# Tuning a nanobody against Myxoctovirus p18, mutation by mutation

A phenylalanine on a helix of Myxoctovirus p18 offers its ring to several side chains of a designed nanobody at once. Around it lie a neighboring leucine, a few strands and a small polar patch, which together form the site studied here.

Target sequence, possibly one domain of p18: MTCIGIHVTASGMRTATKALRLDASEVQRVANLRWAKGRGLADFTGPVEDYLLKSARLFHTTPRLHGRQVWWFGPSKCGSMALVYVELLSRPLWERHLAELAAAQS

Starting nanobody, 117 residues: QVQLQESGGGLVEAGGSLRLSCLGSGLTFRLIYMGWFRQAPGKEREFVASIRPDDGVTNYADSVKGRFTISRDNAKNTVYLQMSSLKPEDTAVYYCAGARGMRFDVWGQGTQVTVSS

Structure prediction before any mutation:
Amino acid sequence: MTCIGIHVTASGMRTATKALRLDASEVQRVANLRWAKGRGLADFTGPVEDYLLKSARLFHTTPRLHGRQVWWFGPSKCGSMALVYVELLSRPLWERHLAELAAAQS
Amino acid sequence: QVQLQESGGGLVEAGGSLRLSCLGSGLTFRLIYMGWFRQAPGKEREFVASIRPDDGVTNYADSVKGRFTISRDNAKNTVYLQMSSLKPEDTAVYYCAGARGMRFDVWGQGTQVTVSS
């Protein structure tokens, strides 16, 4: 694929299909959607933000989140973004985030 | 068993050059980020450079941009750090590291680089 839209790297494809059981034919469309609509660093605090920020700095990447899904994007050689890795936030980190949201409602 | 072994460290005069190598075993280098970190006596370990799997996009600490170049040879399971225009402040133990996810979790034992004035 060229510089139009998100470039899906081999690592991005592999981790998206493995971590999310996403059909390979859908990864491009979903990657574009997550880049455009996913939650970013500003939507998180505490340990989740710390993890996301540290990883973003070390790997020169930008996270976009949908629920527990973390879609990691980095620069591509042609100037667009590339999908480089997909993971699920660990259960402890996700539960910490939910607890912080619940506390903020009080 | 995953292991990383650095080599190529030593003593070099300021302004000189040195190439570090990192040989891995038990890893498929083409699938992971590889990087270099360094630690001077009494200081915290700091990031130096990294290289992305698949397309080899690189990232450098500001203090080494333009002077250091990271590269990899996936067929040899080897990562290199070419250091040029060396300064006394580059003196440190240099560590090779690998990241199987978005965290560097495999580390070598380090190789000493000493830059004399």

Every structure and binding effect here is a prediction model's best guess, and none has been measured. Numbering runs sequentially along each chain and follows no antibody scheme.

That phenylalanine is target F59, initially met by binder Y33, A99, M102 and F104. Each variant is built on and compared with the reference, meaning the best design so far. Mutations always refer to the binder and come in pairs, so their separate effects can only be inferred.

## Y33W and D54Y

Binder Y33, in CDR1, rests on target F59. D54, in CDR2, hydrogen-bonds to target T9 and S11 and touches A10. The variant's predicted affinity is about the same as the reference's, so the starting design stays.

W33 reaches further, adding target V84 and Y85, while Y54 lies against A10 and S11 without the hydrogen bonds. Extra packing may offset the lost polar contacts.

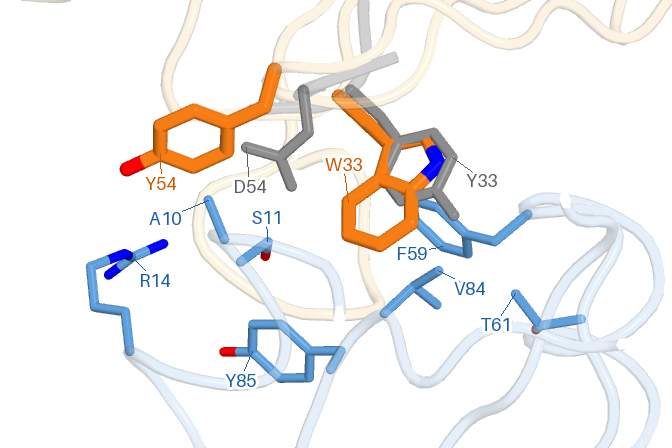
D54Y and Y33W near target A10, S11, F59, V84 and Y85, with old side chains in gray, new ones in orange and target residues in blue. Throughout, dashed lines are the polar contacts of just the one model drawn; the text goes by what most predictions agree on, which may be fewer bonds.

## Y33T and D54E

The ring on target F59 becomes a small threonine, and the aspartate at target T9 and S11 grows by one carbon. This form is predicted to perform worse than the reference.

T33 still touches F59, though it has less surface to offer. E54 bonds to the backbone of A10 and S11 but loses T9, suggesting that keeping the charge does not preserve the fit.

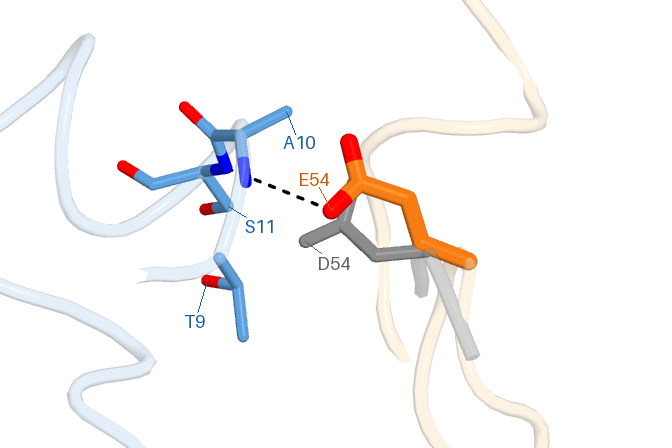
D54E beside target T9, A10 and S11.

## Y33M and D55F

Methionine replaces the ring on target F59, and phenylalanine replaces CDR2's D55, whose backbone bonds to target K77. The pair is expected to hurt binding.

M33 keeps contact with F59, and F55 retains the backbone bond while lying against target H7, S76 and K77. However, binder D54 loses its bonds to T9 and the S11 backbone. The new packing may come at its neighbor's expense.

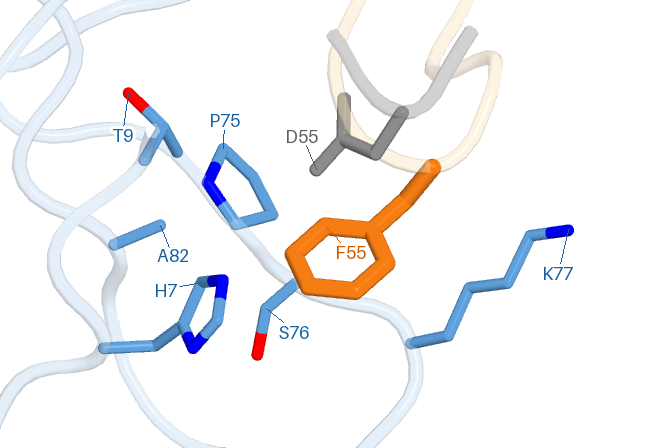
D55F among target H7, T9, P75, S76, K77 and A82.

## S50D and R103Y

Binder S50, in CDR2, only grazes target L58, and R103, in CDR3, brushes target Y51 and F59. Modelled affinity falls far below the reference's.

The variant has no reliable placement on the target, so its contacts cannot be read. A charge beside hydrophobic L58 is one plausible cost.

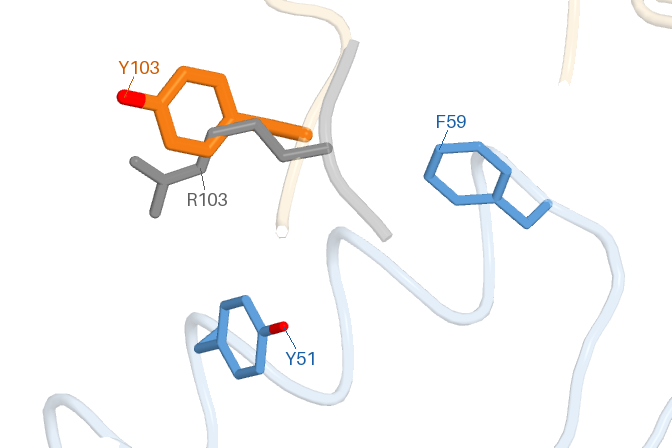
R103Y near target Y51 and F59, with the variant overlaid on the earlier design's pose.

## A99I and G101D

In CDR3, A99 sits against target F59, and G101 lightly touches F59 and target Y85. This form performs much worse than the reference in the prediction.

No dependable binding mode emerges. Both mutations enlarge very small residues, which could crowd F59, and replacing glycine also restricts the shapes a loop can take.

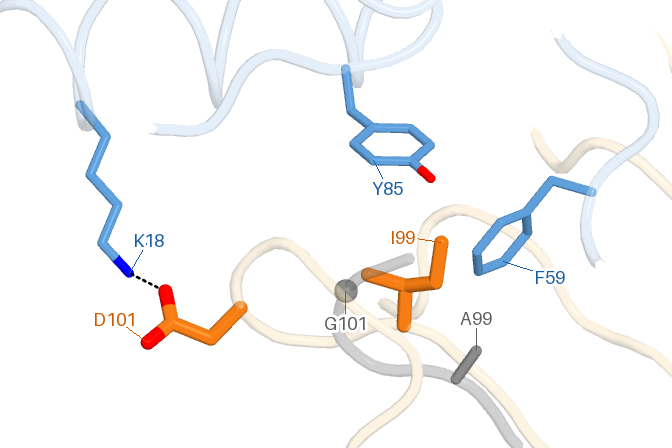
A99I and G101D with target K18, F59 and Y85.

## L31N and R100L

CDR1's L31 leans on target R14, while CDR3's R100 has only a faint contact with target Y85. The pair looks neutral for predicted binding, and the reference is unchanged.

N31 now bonds to R14 and L100 to Y85, each through its own backbone. Such bonds need no particular side chain, which may explain the tolerance.

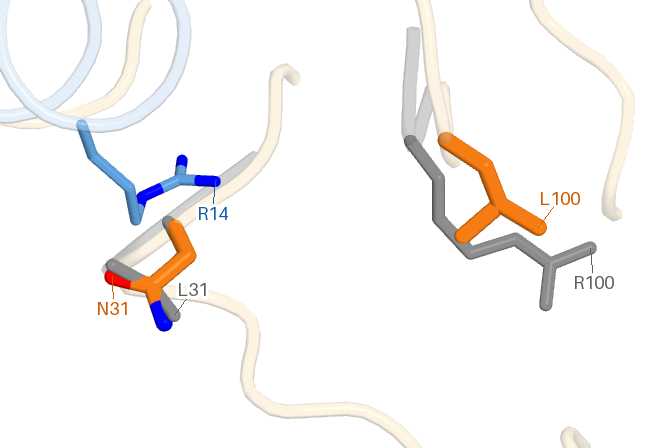
L31N and R100L with target R14.

## D54I and N59Q

Isoleucine replaces the aspartate bonded to target T9 and S11. Binder N59, which touches target H60 from CDR2, lengthens to glutamine. Computed affinity is far lower than the reference's.

The model cannot settle on a complex. An isoleucine side chain cannot form the aspartate's hydrogen bonds, but the longer glutamine may share the blame.

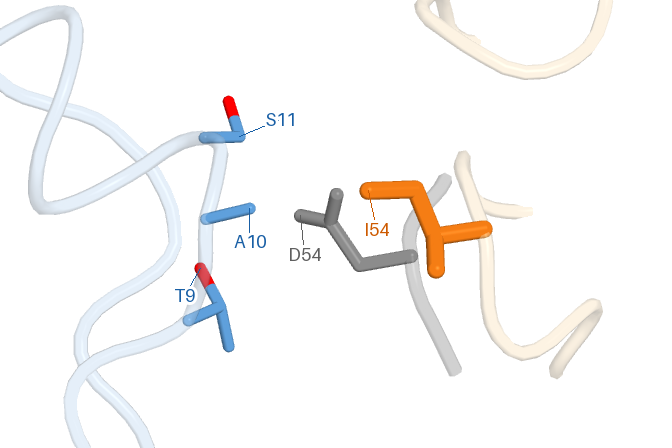
D54I beside target T9, A10 and S11.

## T28V and Y33F

CDR1's T28 has no stable contact with the target, and Y33, on target F59, gives up just its hydroxyl. This form is predicted to outperform the reference and takes its place.

V28 stays clear of the target, and F33 still meets F59. New hydrogen bonds join the binder's L31 backbone to target R14 and binder N59 to the target's L58 backbone, while binder V57 leaves target K77. A plain ring may suit this hydrophobic spot, although V28 could contribute indirectly.

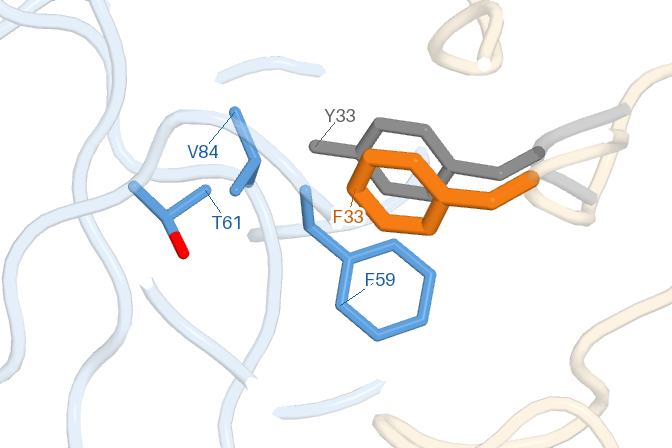
Y33F with target F59, T61 and V84.

## R52Y and M102R

CDR2's R52 bonds to the backbone of target P75 and lies on V84. CDR3's M102 nestles among target F59, T61, W72, Y85 and E87, its backbone bonded to target S55. The mutations are expected to weaken binding.

Y52 bonds to the target's H60 backbone instead, and R102 bonds to S55 and T61. Binder framework residues F37 and F47 lose target L58. The new bonds may not repay that loss or the cost of placing a charge among aromatic rings.

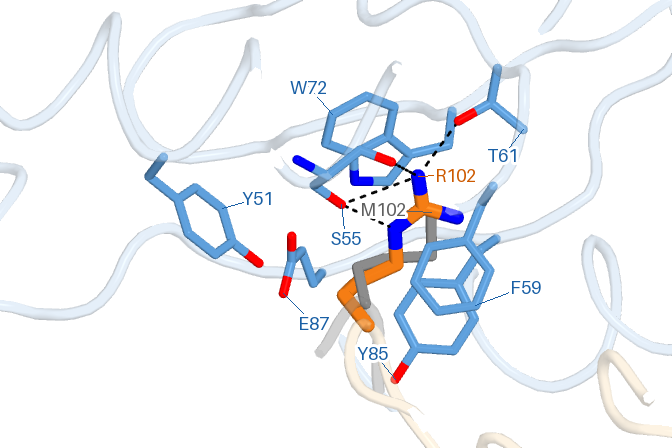
M102R among target Y51, S55, F59, T61, W72, Y85 and E87.

## F33I and N59T

Binder F33 contacts target F59. Binder N59 touches target H60 and bonds to the backbone of R57 and L58. With both made β-branched, predicted affinity drops far below the reference's.

No trustworthy pose remains to inspect. Isoleucine lacks the flat ring, and threonine may be too short to make the asparagine's bonds.

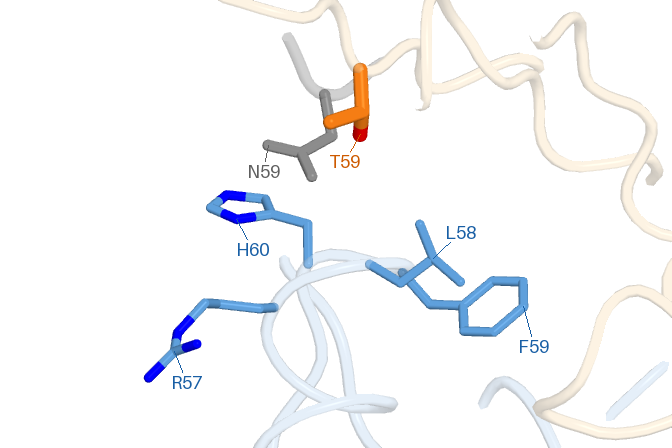
N59T near target R57, L58, F59 and H60.

## R30I and I32V

Neither R30 nor I32, both in CDR1, holds a consistent contact with the target. The variant performs better in the model and becomes the reference.

The backbone of I30 now bonds to target R14, as that of binder L31 did before, and V32 fits against target S11, V84 and Y85. A smaller residue gaining contacts suggests that the loop has reseated. Removing a positive charge near R14 may also help.

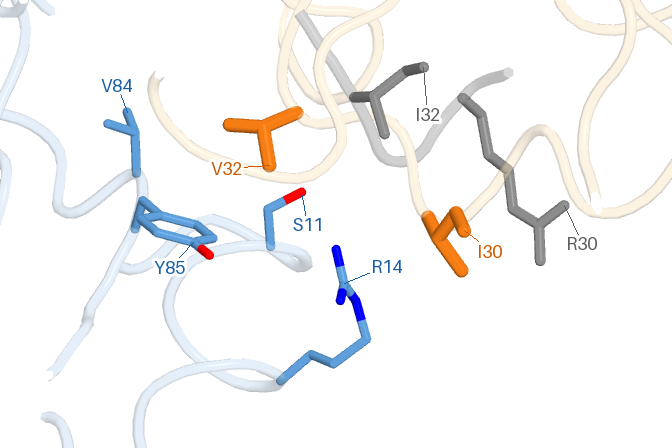
I32V and R30I with target S11, R14, V84 and Y85.

## F33Y and M102S

The ring on target F59 regains its hydroxyl, and serine replaces the methionine lying among target F59, T61, W72 and Y85. The pair is predicted to hurt binding.

Y33 adds contact with target V84, which binder V32 loses. S102 hydrogen-bonds to target Y51, S55 and Y85 but no longer reaches F59, T61 or W72. Those bonds probably cannot replace methionine's nonpolar bulk, though the hydroxyl may cost something too.

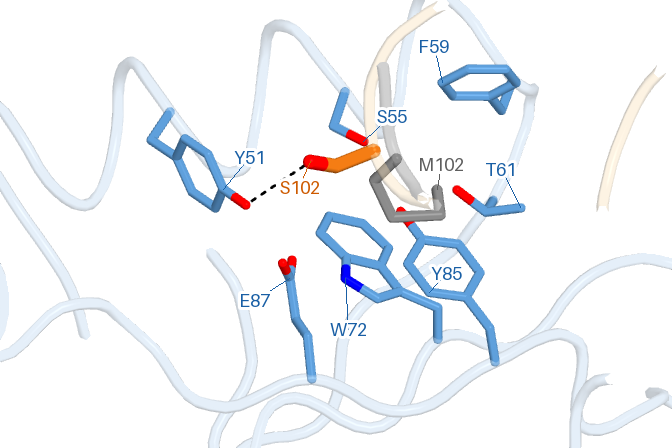
M102S among target Y51, S55, F59, T61, W72, Y85 and E87.

## R52I and D54Q

These mutations replace two CDR2 hydrogen-bonding residues: R52, tied to the target's P75 backbone, and D54, tied to target S11. Modelled affinity is much lower than the reference's.

I52 hardly reaches target V84, and Q54 keeps only a contact with A10. Losing the polar anchors at both positions is the likely cause.

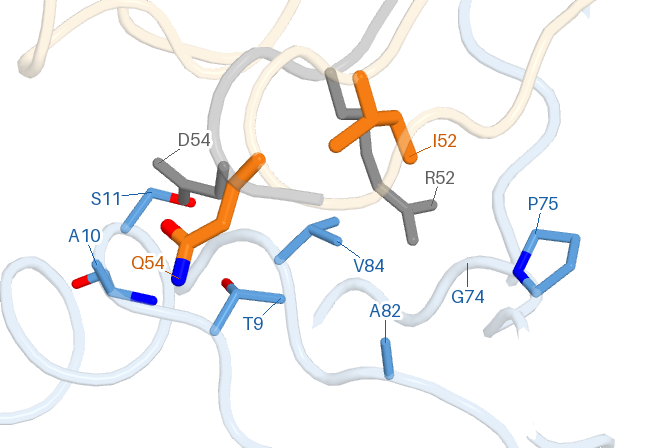
D54Q and R52I near target T9, A10, S11, P75 and V84.

## M34V and F104Y

CDR1's M34 makes no lasting target contact, while CDR3's F104 covers target L58 and F59. This form is predicted to do better than the reference, and both mutations carry forward.

V34 remains out of contact, Y104 covers the same residues, and binder I30 now also lies against target R14. These small shifts do not clearly explain the gain.

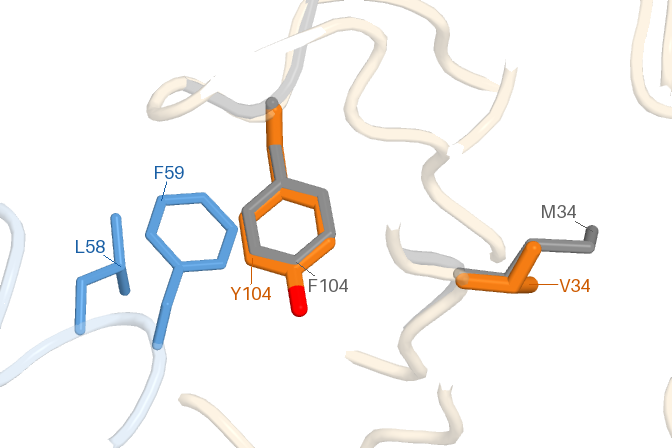
F104Y and M34V with target L58 and F59.

## V32N and R52W

Binder V32 sits against target S11, V84 and Y85, and R52 bonds to the target's P75 backbone. The mutations are expected to damage binding severely.

The predicted placement becomes unreliable. Asparagine brings a polar group to a largely nonpolar contact, and rigid tryptophan probably cannot reproduce arginine's reach.

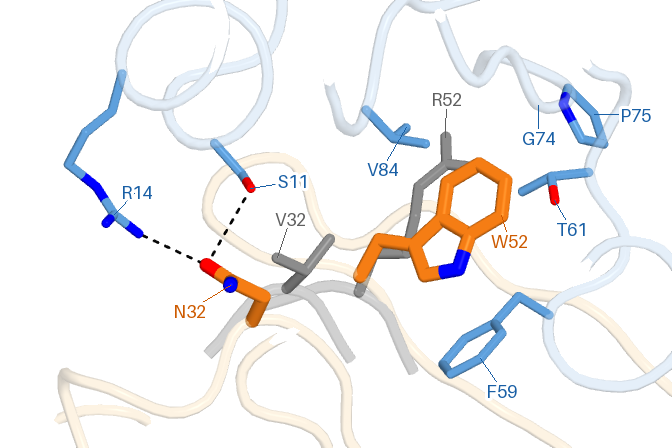
R52W and V32N near target S11, R14, F59, P75 and V84.

## M102S and Y104F

M102, against target S55, F59, T61, W72 and Y85, again becomes serine. Y104, on target L58 and F59, reverts to phenylalanine. Computed affinity is lower than the reference's.

F104 keeps those contacts, while S102 bonds to target Y51, Y85 and E87 and leaves F59 and W72. A second decline with serine strengthens the case for methionine, though each was paired with the reversal of a retained mutation.

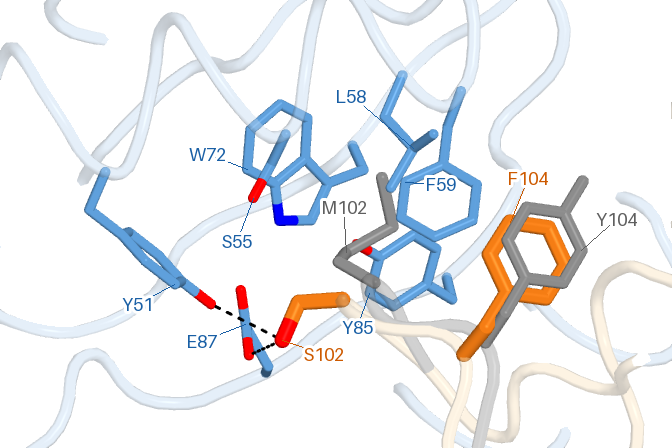
M102S and Y104F near target Y51, L58, F59, W72, Y85 and E87.

## D54V and G101W

Valine replaces the aspartate bonded to target T9 and S11, and tryptophan replaces the glycine that skims target F59 and Y85. This form fares far worse than the reference in the prediction.

V54 merely touches T9, and W101 lies on Y85. Binder F29 and I30 lose their packing against target R14, and V32 loses target V84. The large ring may displace CDR1, compounding the lost hydrogen bonds.

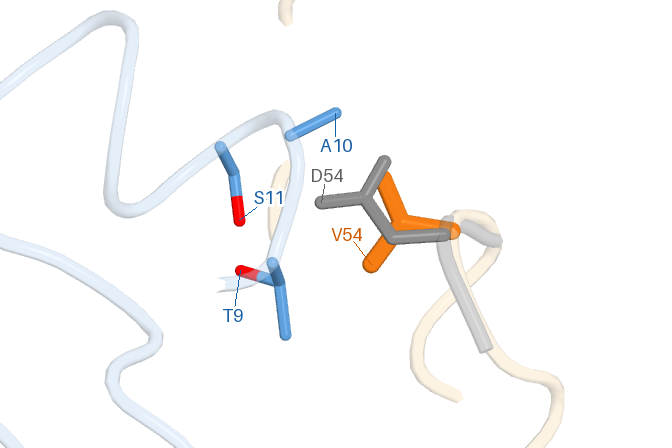
D54V beside target T9, A10 and S11.

## F33Y and Y104N

F33, on target F59, returns to tyrosine, and Y104, spanning target L58 and F59, shrinks to asparagine. The pair is predicted to reduce binding, so the reference stands.

Y33 gains a bond to the F59 backbone, but N104 misses L58, and binder M102 loses target T61. The new bond seems insufficient to make up for reduced hydrophobic coverage.

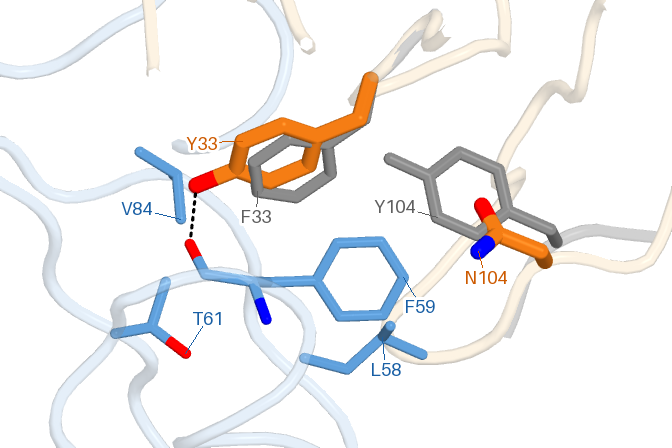
F33Y and Y104N with target L58, F59, T61 and V84.

## The resulting design

The best design carries T28V, R30I, I32V, Y33F, M34V and F104Y. It is predicted to bind far better than the starting nanobody, with a confidently modelled interface.

Final sequence: QVQLQESGGGLVEAGGSLRLSCLGSGLVFILVFVGWFRQAPGKEREFVASIRPDDGVTNYADSVKGRFTISRDNAKNTVYLQMSSLKPEDTAVYYCAGARGMRYDVWGQGTQVTVSS

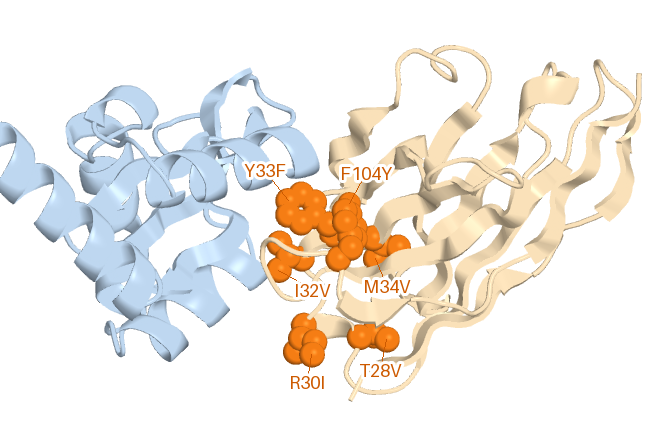
The whole final complex, with the target in pale blue, the binder in pale orange and side chains that differ from the start as orange spheres.

## What p18 wants from a binder

The predictions favor a hydrophobic enclosure around target L58 and F59: phenylalanine at binder position 33, an aromatic ring at 104, and methionine at 102 reaching toward target W72 and Y85. Binder positions 99 and 101 appear best kept small.

In CDR2, they favor R52 bonded to the target's P75 backbone and D54 bonded to target T9 and S11. Only tyrosine at 54, paired with W33, breaks even. Binder D55 and N59 also seem worth keeping. In CDR1, they favor valine at 32 against target V84 and Y85, with F29 and I30 along target R14.

The predictions disfavor non-aromatic residues at binder position 33, serine or arginine at 102, and trading hydrophobic coverage for extra hydrogen bonds. The predicted gains come mostly from conservative mutations, chiefly in CDR1, that leave the polar anchors intact.